The binder covers a mostly helical surface of the target, a predicted nucleic acid-binding protein with a PIN domain from Selenomonadales. Aromatic and aliphatic side chains lie among polar and charged ones across this face.

Target sequence: MKIIDANVILRYLTNDVPDQAKRVEKLLEKVEAGDEDVFLPDIILADIIWILEGYYKQPRERIRDWITTLLSLRGLKFSDKNIALDALDIYVDKGIDWSDAFTASQMINRGIAEIYSFDKHFDRIANITRVEPLGDQA

Starting binder, a 75-residue minibinder: SEDDDYEPFDERFRKAALKALILMRRLIRIQNADDPDDEEEAEELEEELEEALSKLRRRKREREERRERLRRRRA

In silico complex, binder last:
Amino acid sequence: MKIIDANVILRYLTNDVPDQAKRVEKLLEKVEAGDEDVFLPDIILADIIWILEGYYKQPRERIRDWITTLLSLRGLKFSDKNIALDALDIYVDKGIDWSDAFTASQMINRGIAEIYSFDKHFDRIANITRVEPLGDQA
Amino acid sequence: SEDDDYEPFDERFRKAALKALILMRRLIRIQNADDPDDEEEAEELEEELEEALSKLRRRKREREERRERLRRRRA
């Protein structure tokens, strides 16, 4: 099993270096067939999403579709695909940055209801309570 | 129960997802080539992509329903 880096996925999607994109296409065919196993780390997925949104200007609904299809490949392994799928819906539906959406999904999945944060974006998420450090002013 | 918990996708979902991925990639290739002669092909691919995504979203909904049913049996 090998790690797959963000630039390998992005090379395939953007075709900015056609020879390398073609080689990645062959790799992903093997991954889909279950003939090759690759692991996609959480932080690399975050890089992919950040670059697709910020540099390639893709709408979040399209990003959700791309990541969902990547996670569906038989030989592509991830820490918890259900957490990622739920986070993609939060990311799209609540308009919250990926790291926060993924954190919220982890919290919900693990039954953790409270987060210390100054980021009011967490207030958009049902079943999560945002707590500001030292919120009471005595 | 079976070990489907680590692989949340069934075969029909994977088939629909692979088709969508191929179409999305073809569309990006055309857009990056910046070839005005490809405009009609891009429109056809966008239409085909939306059909594939519709199937993918339906399979995702079926997955959510199955996942919720399993949680209820364990509760």

At the outset, the binder's second helix runs past the target's Tyr12, Trp66 and Thr69. The preceding loop lies by target Leu71 and Leu85, and the third helix faces target Asp65 and Asp89. All structures and binding effects described here are computed, not measured.

## Trial 1: L21N/N32K

The L21N/N32K variant shows improved predicted binding and becomes the best design so far. Binder Leu21 only packs against target Tyr12, whereas asparagine keeps that contact and hydrogen-bonds to target Tyr12 and Thr69. Binder Asn32 grazes target Thr14, while the longer, positive lysine forms a salt bridge with target Asp16. Either swap could account for the gain.

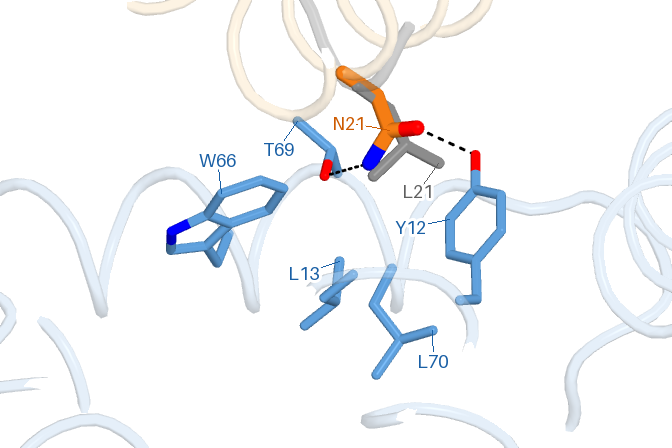
L21N near target Tyr12, Trp66 and Thr69, with the old side chain gray, the new one orange and target residues blue. Throughout, dashed lines are the polar contacts of just the one model drawn; the discussion ignores those that don't recur across predictions.

## Trial 2: R14Y/K60R

R14Y/K60R gives a large predicted loss of affinity, with no reliable placement of the binder. Binder Arg14 had only brushed the target, while Lys60 lay against target Leu85 and paired with Asp89. Arginine preserves that charge, so the old contacts offer no clear explanation.

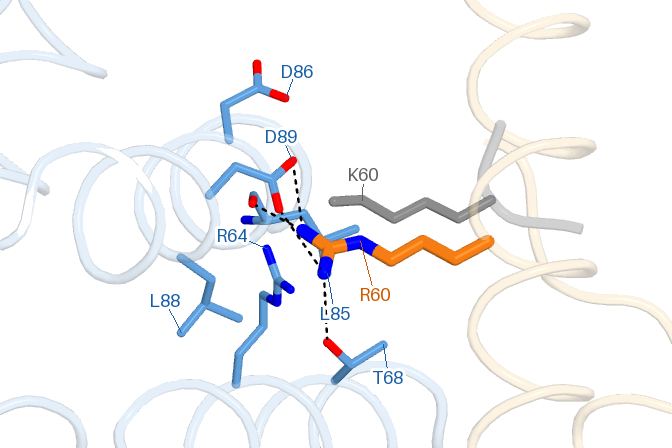
K60R near target Leu85, Asp86 and Asp89.

## Trial 3: F9Y/E64R

F9Y/E64R seems to hurt modelled binding, and the binder's position becomes uncertain. Binder Phe9 rests on target Leu71, Ser72 and Leu85, a largely nonpolar patch that may not suit an added hydroxyl. Replacing binder Glu64 should ease repulsion from target Asp86 and Asp89, yet the pair brings no net benefit.

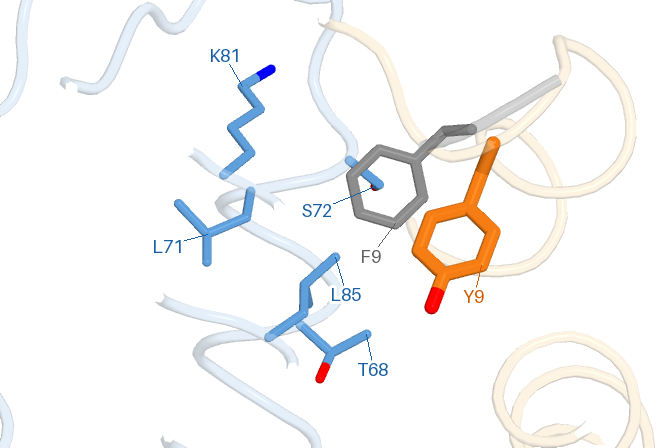
F9Y near target Leu71, Ser72 and Leu85.

## Trial 4: A17L/I28P

The A17L/I28P variant shows sharply reduced predicted binding and no dependable docking. Binder Ala17 sits against target Thr69, where leucine may be too large. Binder Ile28 contacts target Trp66, and proline, lacking a backbone NH, could distort the helix there.

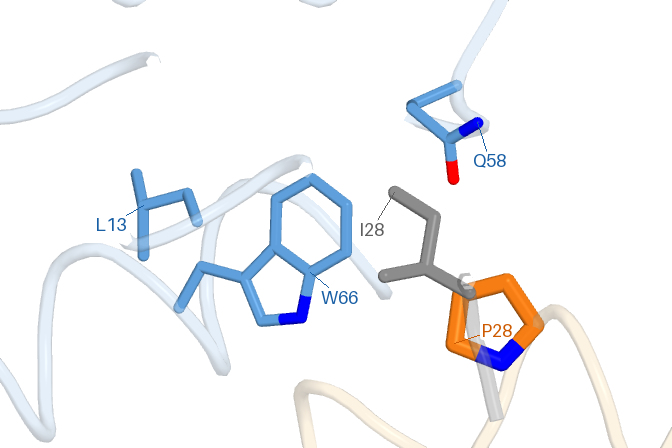
I28P near target Leu13, Gln58 and Trp66.

## Trial 5: R25S/I28D

R25S/I28D brings a steep drop in predicted affinity and leaves the complex unresolved. Binder Arg25 had hydrogen-bonded to the backbone of target Tyr12 and paired with Glu25, a reach serine lacks. Aspartate at binder position 28 puts a charge where isoleucine met the ring of target Trp66, which is probably costly.

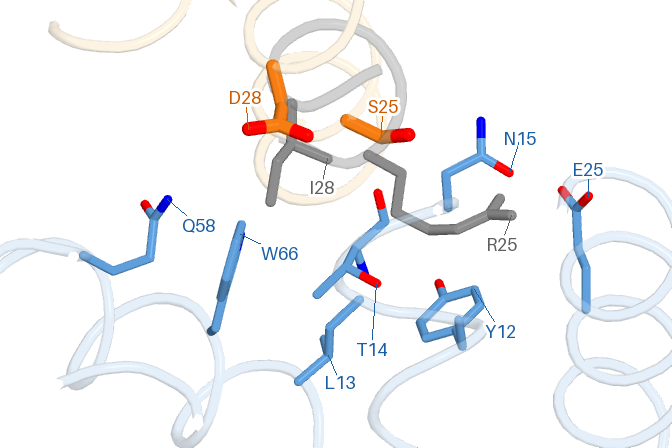
R25S/I28D near target Tyr12, Glu25 and Trp66.

## Trial 6: P8H/R67S

P8H/R67S seems to hurt modelled binding badly, and no trustworthy arrangement emerges. Binder Pro8 had touched target Lys81, Asn82 and Leu85, and binder Arg67 also met Asn82. Losing proline's rigidity or arginine's reach may loosen this end of the interface.

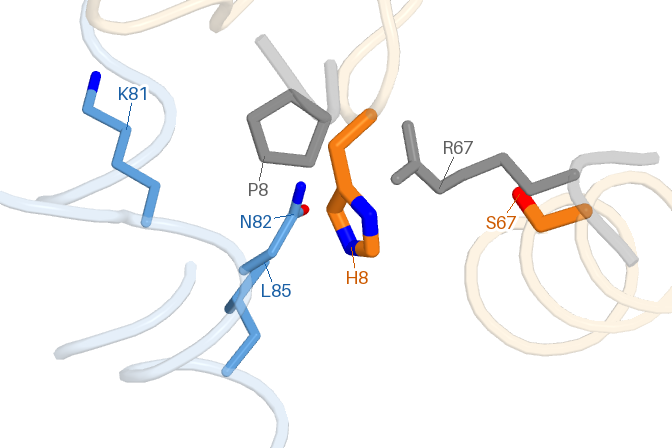
P8H/R67S near target Lys81, Asn82 and Leu85.

## Trial 7: F9W/R57K

The F9W/R57K variant shows much weaker predicted binding, with its placement in doubt. Tryptophan may overfill the space binder Phe9 occupies by target Leu71 and Leu85. Lysine keeps the charge of binder Arg57 but may reproduce its salt bridge to target Asp65 poorly.

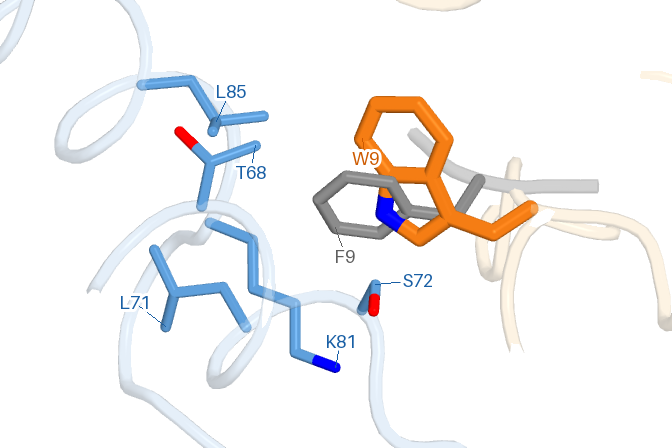
F9W near target Leu71, Ser72 and Leu85.

## Trial 8: M24Y/I28Y

M24Y/I28Y produces a large predicted affinity loss and no settled binding mode. Binder Met24 lies against target Arg62, Asp65 and Trp66, and binder Ile28, one turn along, also meets Trp66. Bulky rings with polar tips at both positions may be hard to accommodate.

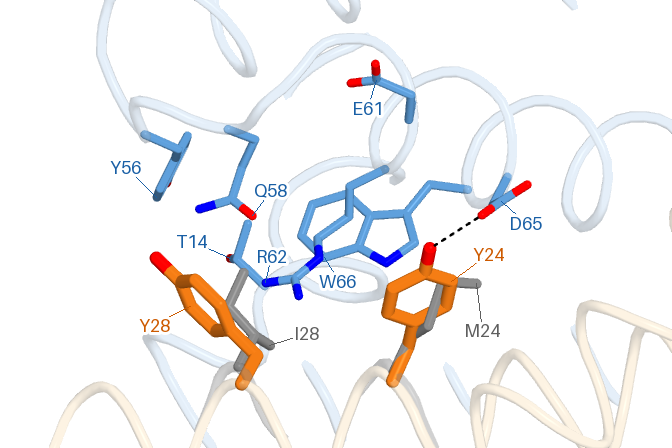
M24Y/I28Y near target Arg62, Asp65 and Trp66.

## Trial 9: A17L/R29H

A17L/R29H seems to damage modelled binding severely, leaving the binder's orientation unclear. Histidine may not reach target Asn15 as binder Arg29 does. A17L has now appeared in two losing variants, which suggests crowding at target Thr69 without isolating it.

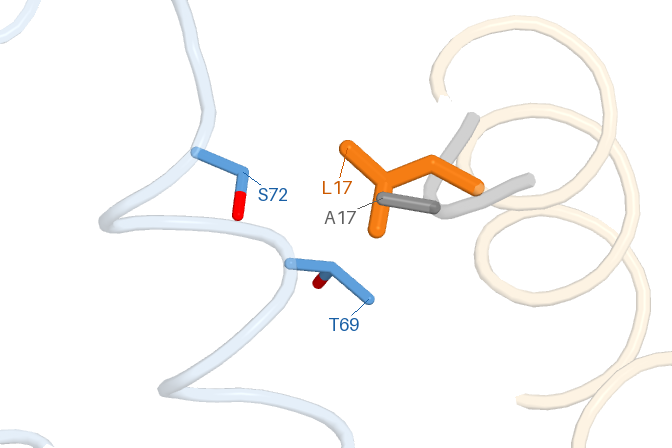
A17L near target Thr69 and Ser72.

## Trial 10: M24L/R25S

The M24L/R25S variant shows improved predicted binding and is carried forward. Binder Leu24 keeps methionine's contacts with target Arg62, Asp65 and Trp66. Binder Ser25 gives up arginine's bonds to the target's Tyr12 backbone and Glu25, but stays against Tyr12 and hydrogen-bonds to Trp66.

Binder Asn21 adds a bond to the backbone of target Trp66, and binder Leu18 gains packing on target Glu29 and Glu32, although binder Lys32 loses its salt bridge. Smaller side chains may let the helix settle differently. Because R25S is tolerated here, I28D becomes the likelier cause of the loss in trial 5.

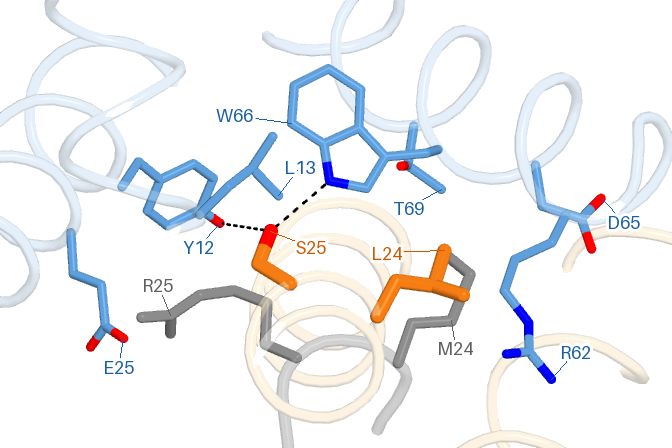
M24L/R25S near target Tyr12, Arg62, Asp65 and Trp66.

## Trial 11: A20S/S25N

A20S/S25N causes a large fall in predicted affinity, and the complex cannot be modelled with confidence. Binder Ala20 only skims target Thr69, but serine is a poorer helix former. Asparagine may place its polar atoms wrongly for the bond between binder Ser25 and target Trp66.

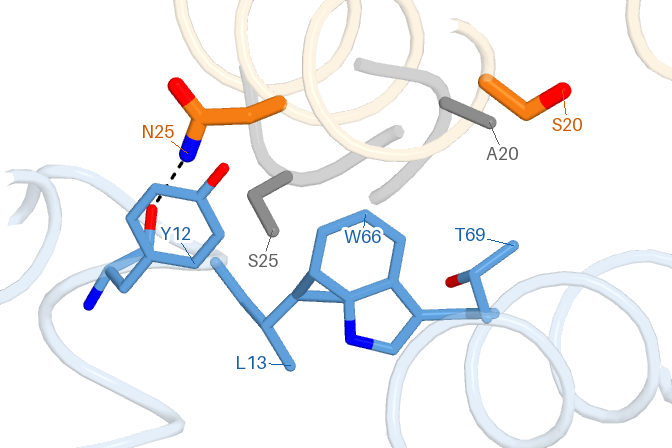
A20S/S25N near target Tyr12, Trp66 and Thr69.

## Trial 12: P8A/R29A

P8A/R29A seems to hurt modelled binding greatly, with no convincing fit. Binder Arg29 now hydrogen-bonds to the backbone of target Tyr12 and lies along Leu13, Thr14 and Asn15, which alanine could hardly do. Replacing binder Pro8, which touches target Leu85, may also contribute.

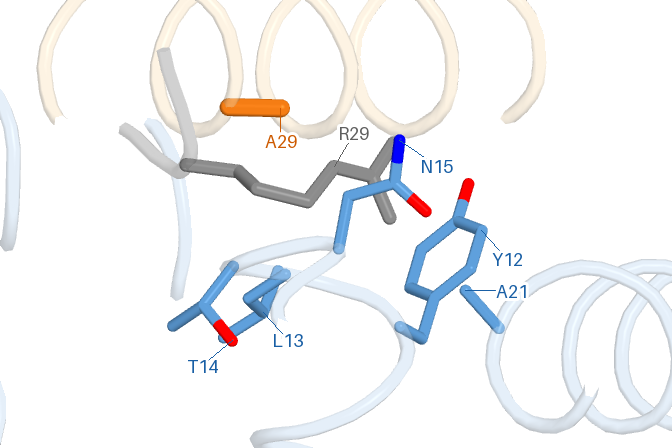
R29A near target Tyr12, Leu13, Thr14 and Asn15.

## Trial 13: Y6S/S25F

The Y6S/S25F variant shows strongly reduced predicted binding and an indeterminate position. Binder Tyr6 has only marginal contact with target Asn82, so suspicion falls more on position 25. Phenylalanine cannot make serine's hydrogen bond to target Trp66 and may crowd target Tyr12.

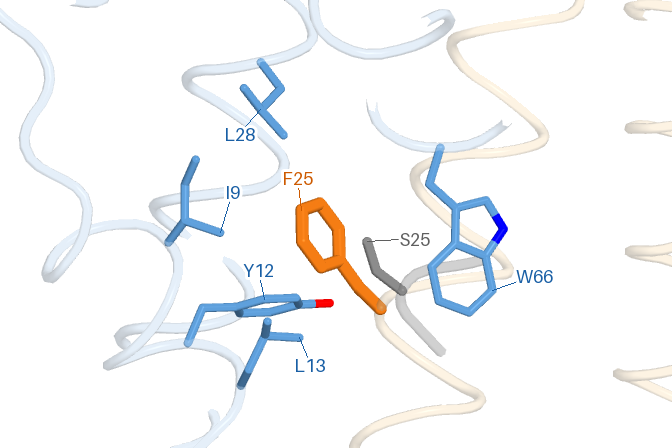
S25F near target Tyr12, Leu13 and Trp66.

## Trial 14: L18Q/K32R

L18Q/K32R gives a large predicted loss of affinity and no well-defined complex. Glutamine brings a polar amide to where binder Leu18 meets target Leu28, Glu29, Glu32 and Leu73. Binder Lys32 here lies on target Tyr55 and Tyr56 and bonds to the Tyr55 backbone, a fit arginine's broader tip may upset.

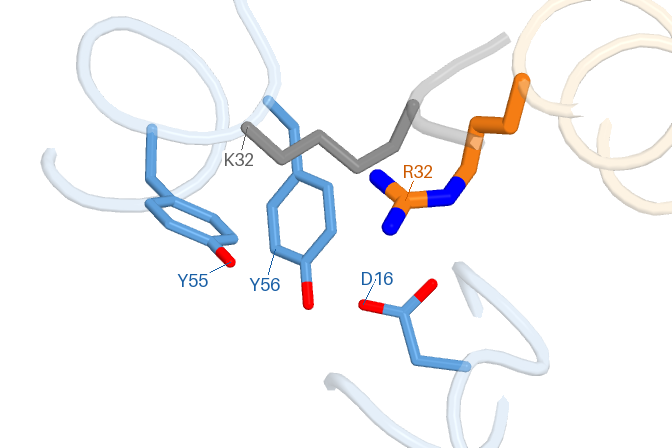
K32R near target Asp16, Tyr55 and Tyr56.

## Trial 15: F9V/L24G

F9V/L24G seems to weaken modelled binding drastically, and the binder finds no clear seat. Valine probably cannot span target Thr68, Leu71, Ser72 and Leu85 as binder Phe9 does. Glycine removes the side chain of binder Leu24 from target Arg62, Asp65 and Trp66, and tends to destabilize helices.

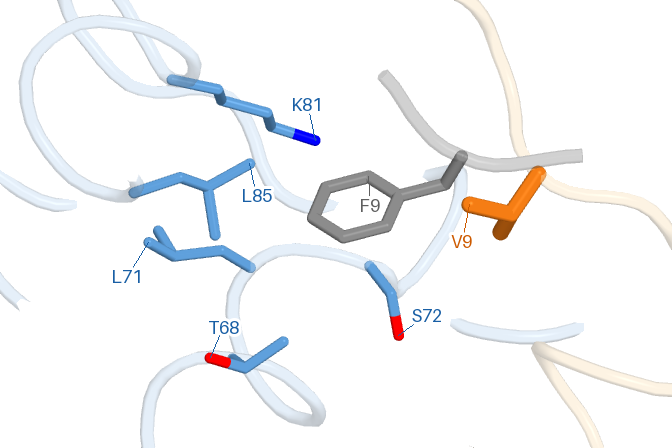
F9V near target Thr68, Leu71, Ser72 and Leu85.

## Trial 16: S25T/I28F

The S25T/I28F variant shows improved predicted binding and becomes the best design so far. Binder Thr25 retains serine's contacts with target Tyr12 and Trp66, and its extra methyl plausibly explains new packing on target Leu13. Binder Phe28 keeps isoleucine's current contacts with target Leu13, Tyr56 and Gln58, and adds Thr14.

Elsewhere, binder Arg14 bonds to the backbone of target Ser72 and binder Arg29 pairs with target Glu25. Binder Asn21 shifts its packing from target Tyr12 to Thr69 and loses its Trp66 backbone bond. The gain may reflect fuller packing from either swap.

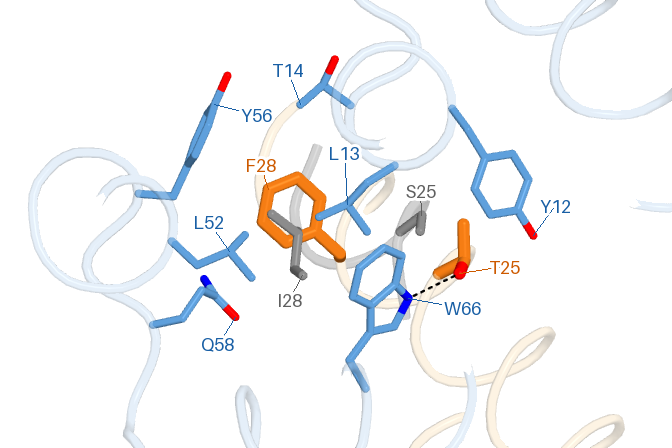
S25T/I28F near target Tyr12, Leu13, Thr14, Tyr56 and Trp66.

## Trial 17: F13E/R57Y

F13E/R57Y yields a predicted affinity gain, and both swaps are kept. Binder Phe13 had rested on target Thr68 and Ser72, whereas glutamate makes no lasting contact. Binder Tyr57 replaces arginine's salt bridge to target Asp65 with a hydrogen bond and packing on the same residue.

Binder Glu46 gains a salt bridge to target Arg62, binder Tyr6 bonds through its backbone to target Asn82, and binder Phe9 trades target Lys81 for Thr68. Binder Pro8 leaves target Leu85, and binder Arg29 parts from target Glu25. With such mixed changes, neither swap can take the credit.

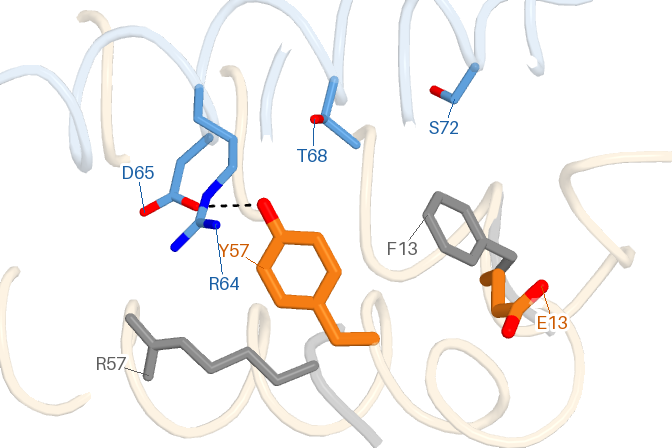
F13E/R57Y near target Asp65, Thr68 and Ser72.

## The resulting design

The best design overall carries F13E/L21N/M24L/R25T/I28F/N32K/R57Y. It is predicted to bind far better than the start, with a confidently modelled interface.

Final binder: SEDDDYEPFDERERKAALKANILLTRLFRIQKADDPDDEEEAEELEEELEEALSKLYRRKREREERRERLRRRRA

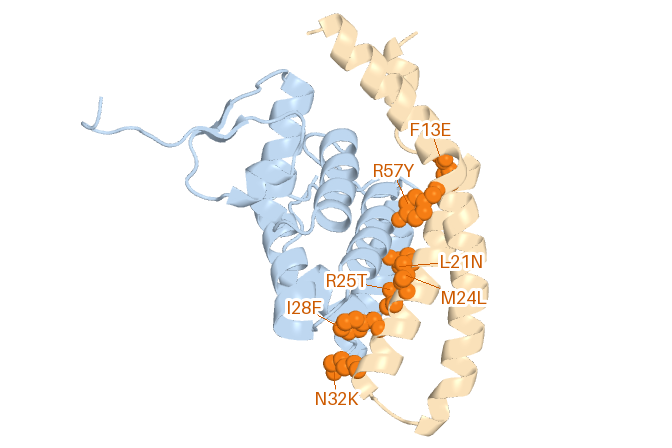
The final complex, with the target pale blue, the binder pale orange and side chains that differ from the start as orange spheres.

## What the predictions favor

Swaps always came in pairs, so preferences at single positions are inferences. The binder's second helix carries most of the interface. There the predictions favor Asn21 for hydrogen bonds to target Tyr12 and Thr69, an aliphatic residue such as Leu24 against target Trp66, and a small hydroxyl side chain at 25 to bond with Trp66. They also favor a nonpolar ring at 28 by target Leu13 and Tyr56, Arg29 for the target backbone at Tyr12 and Leu13, and Lys32 near target Asp16.

Farther out, the best design keeps Pro8, Phe9 on the target's Leu71 and Leu85 patch, a small Ala17 against target Thr69, and a nonpolar Leu18. Binder Tyr57 suits target Asp65, and the ring at binder position 13 appears dispensable.

The predictions argue against replacing binder Pro8, Phe9 or Arg29, enlarging Ala17, or placing glycine or tyrosine at 24. They likewise disfavor asparagine or phenylalanine at 25, and proline, aspartate or tyrosine at 28.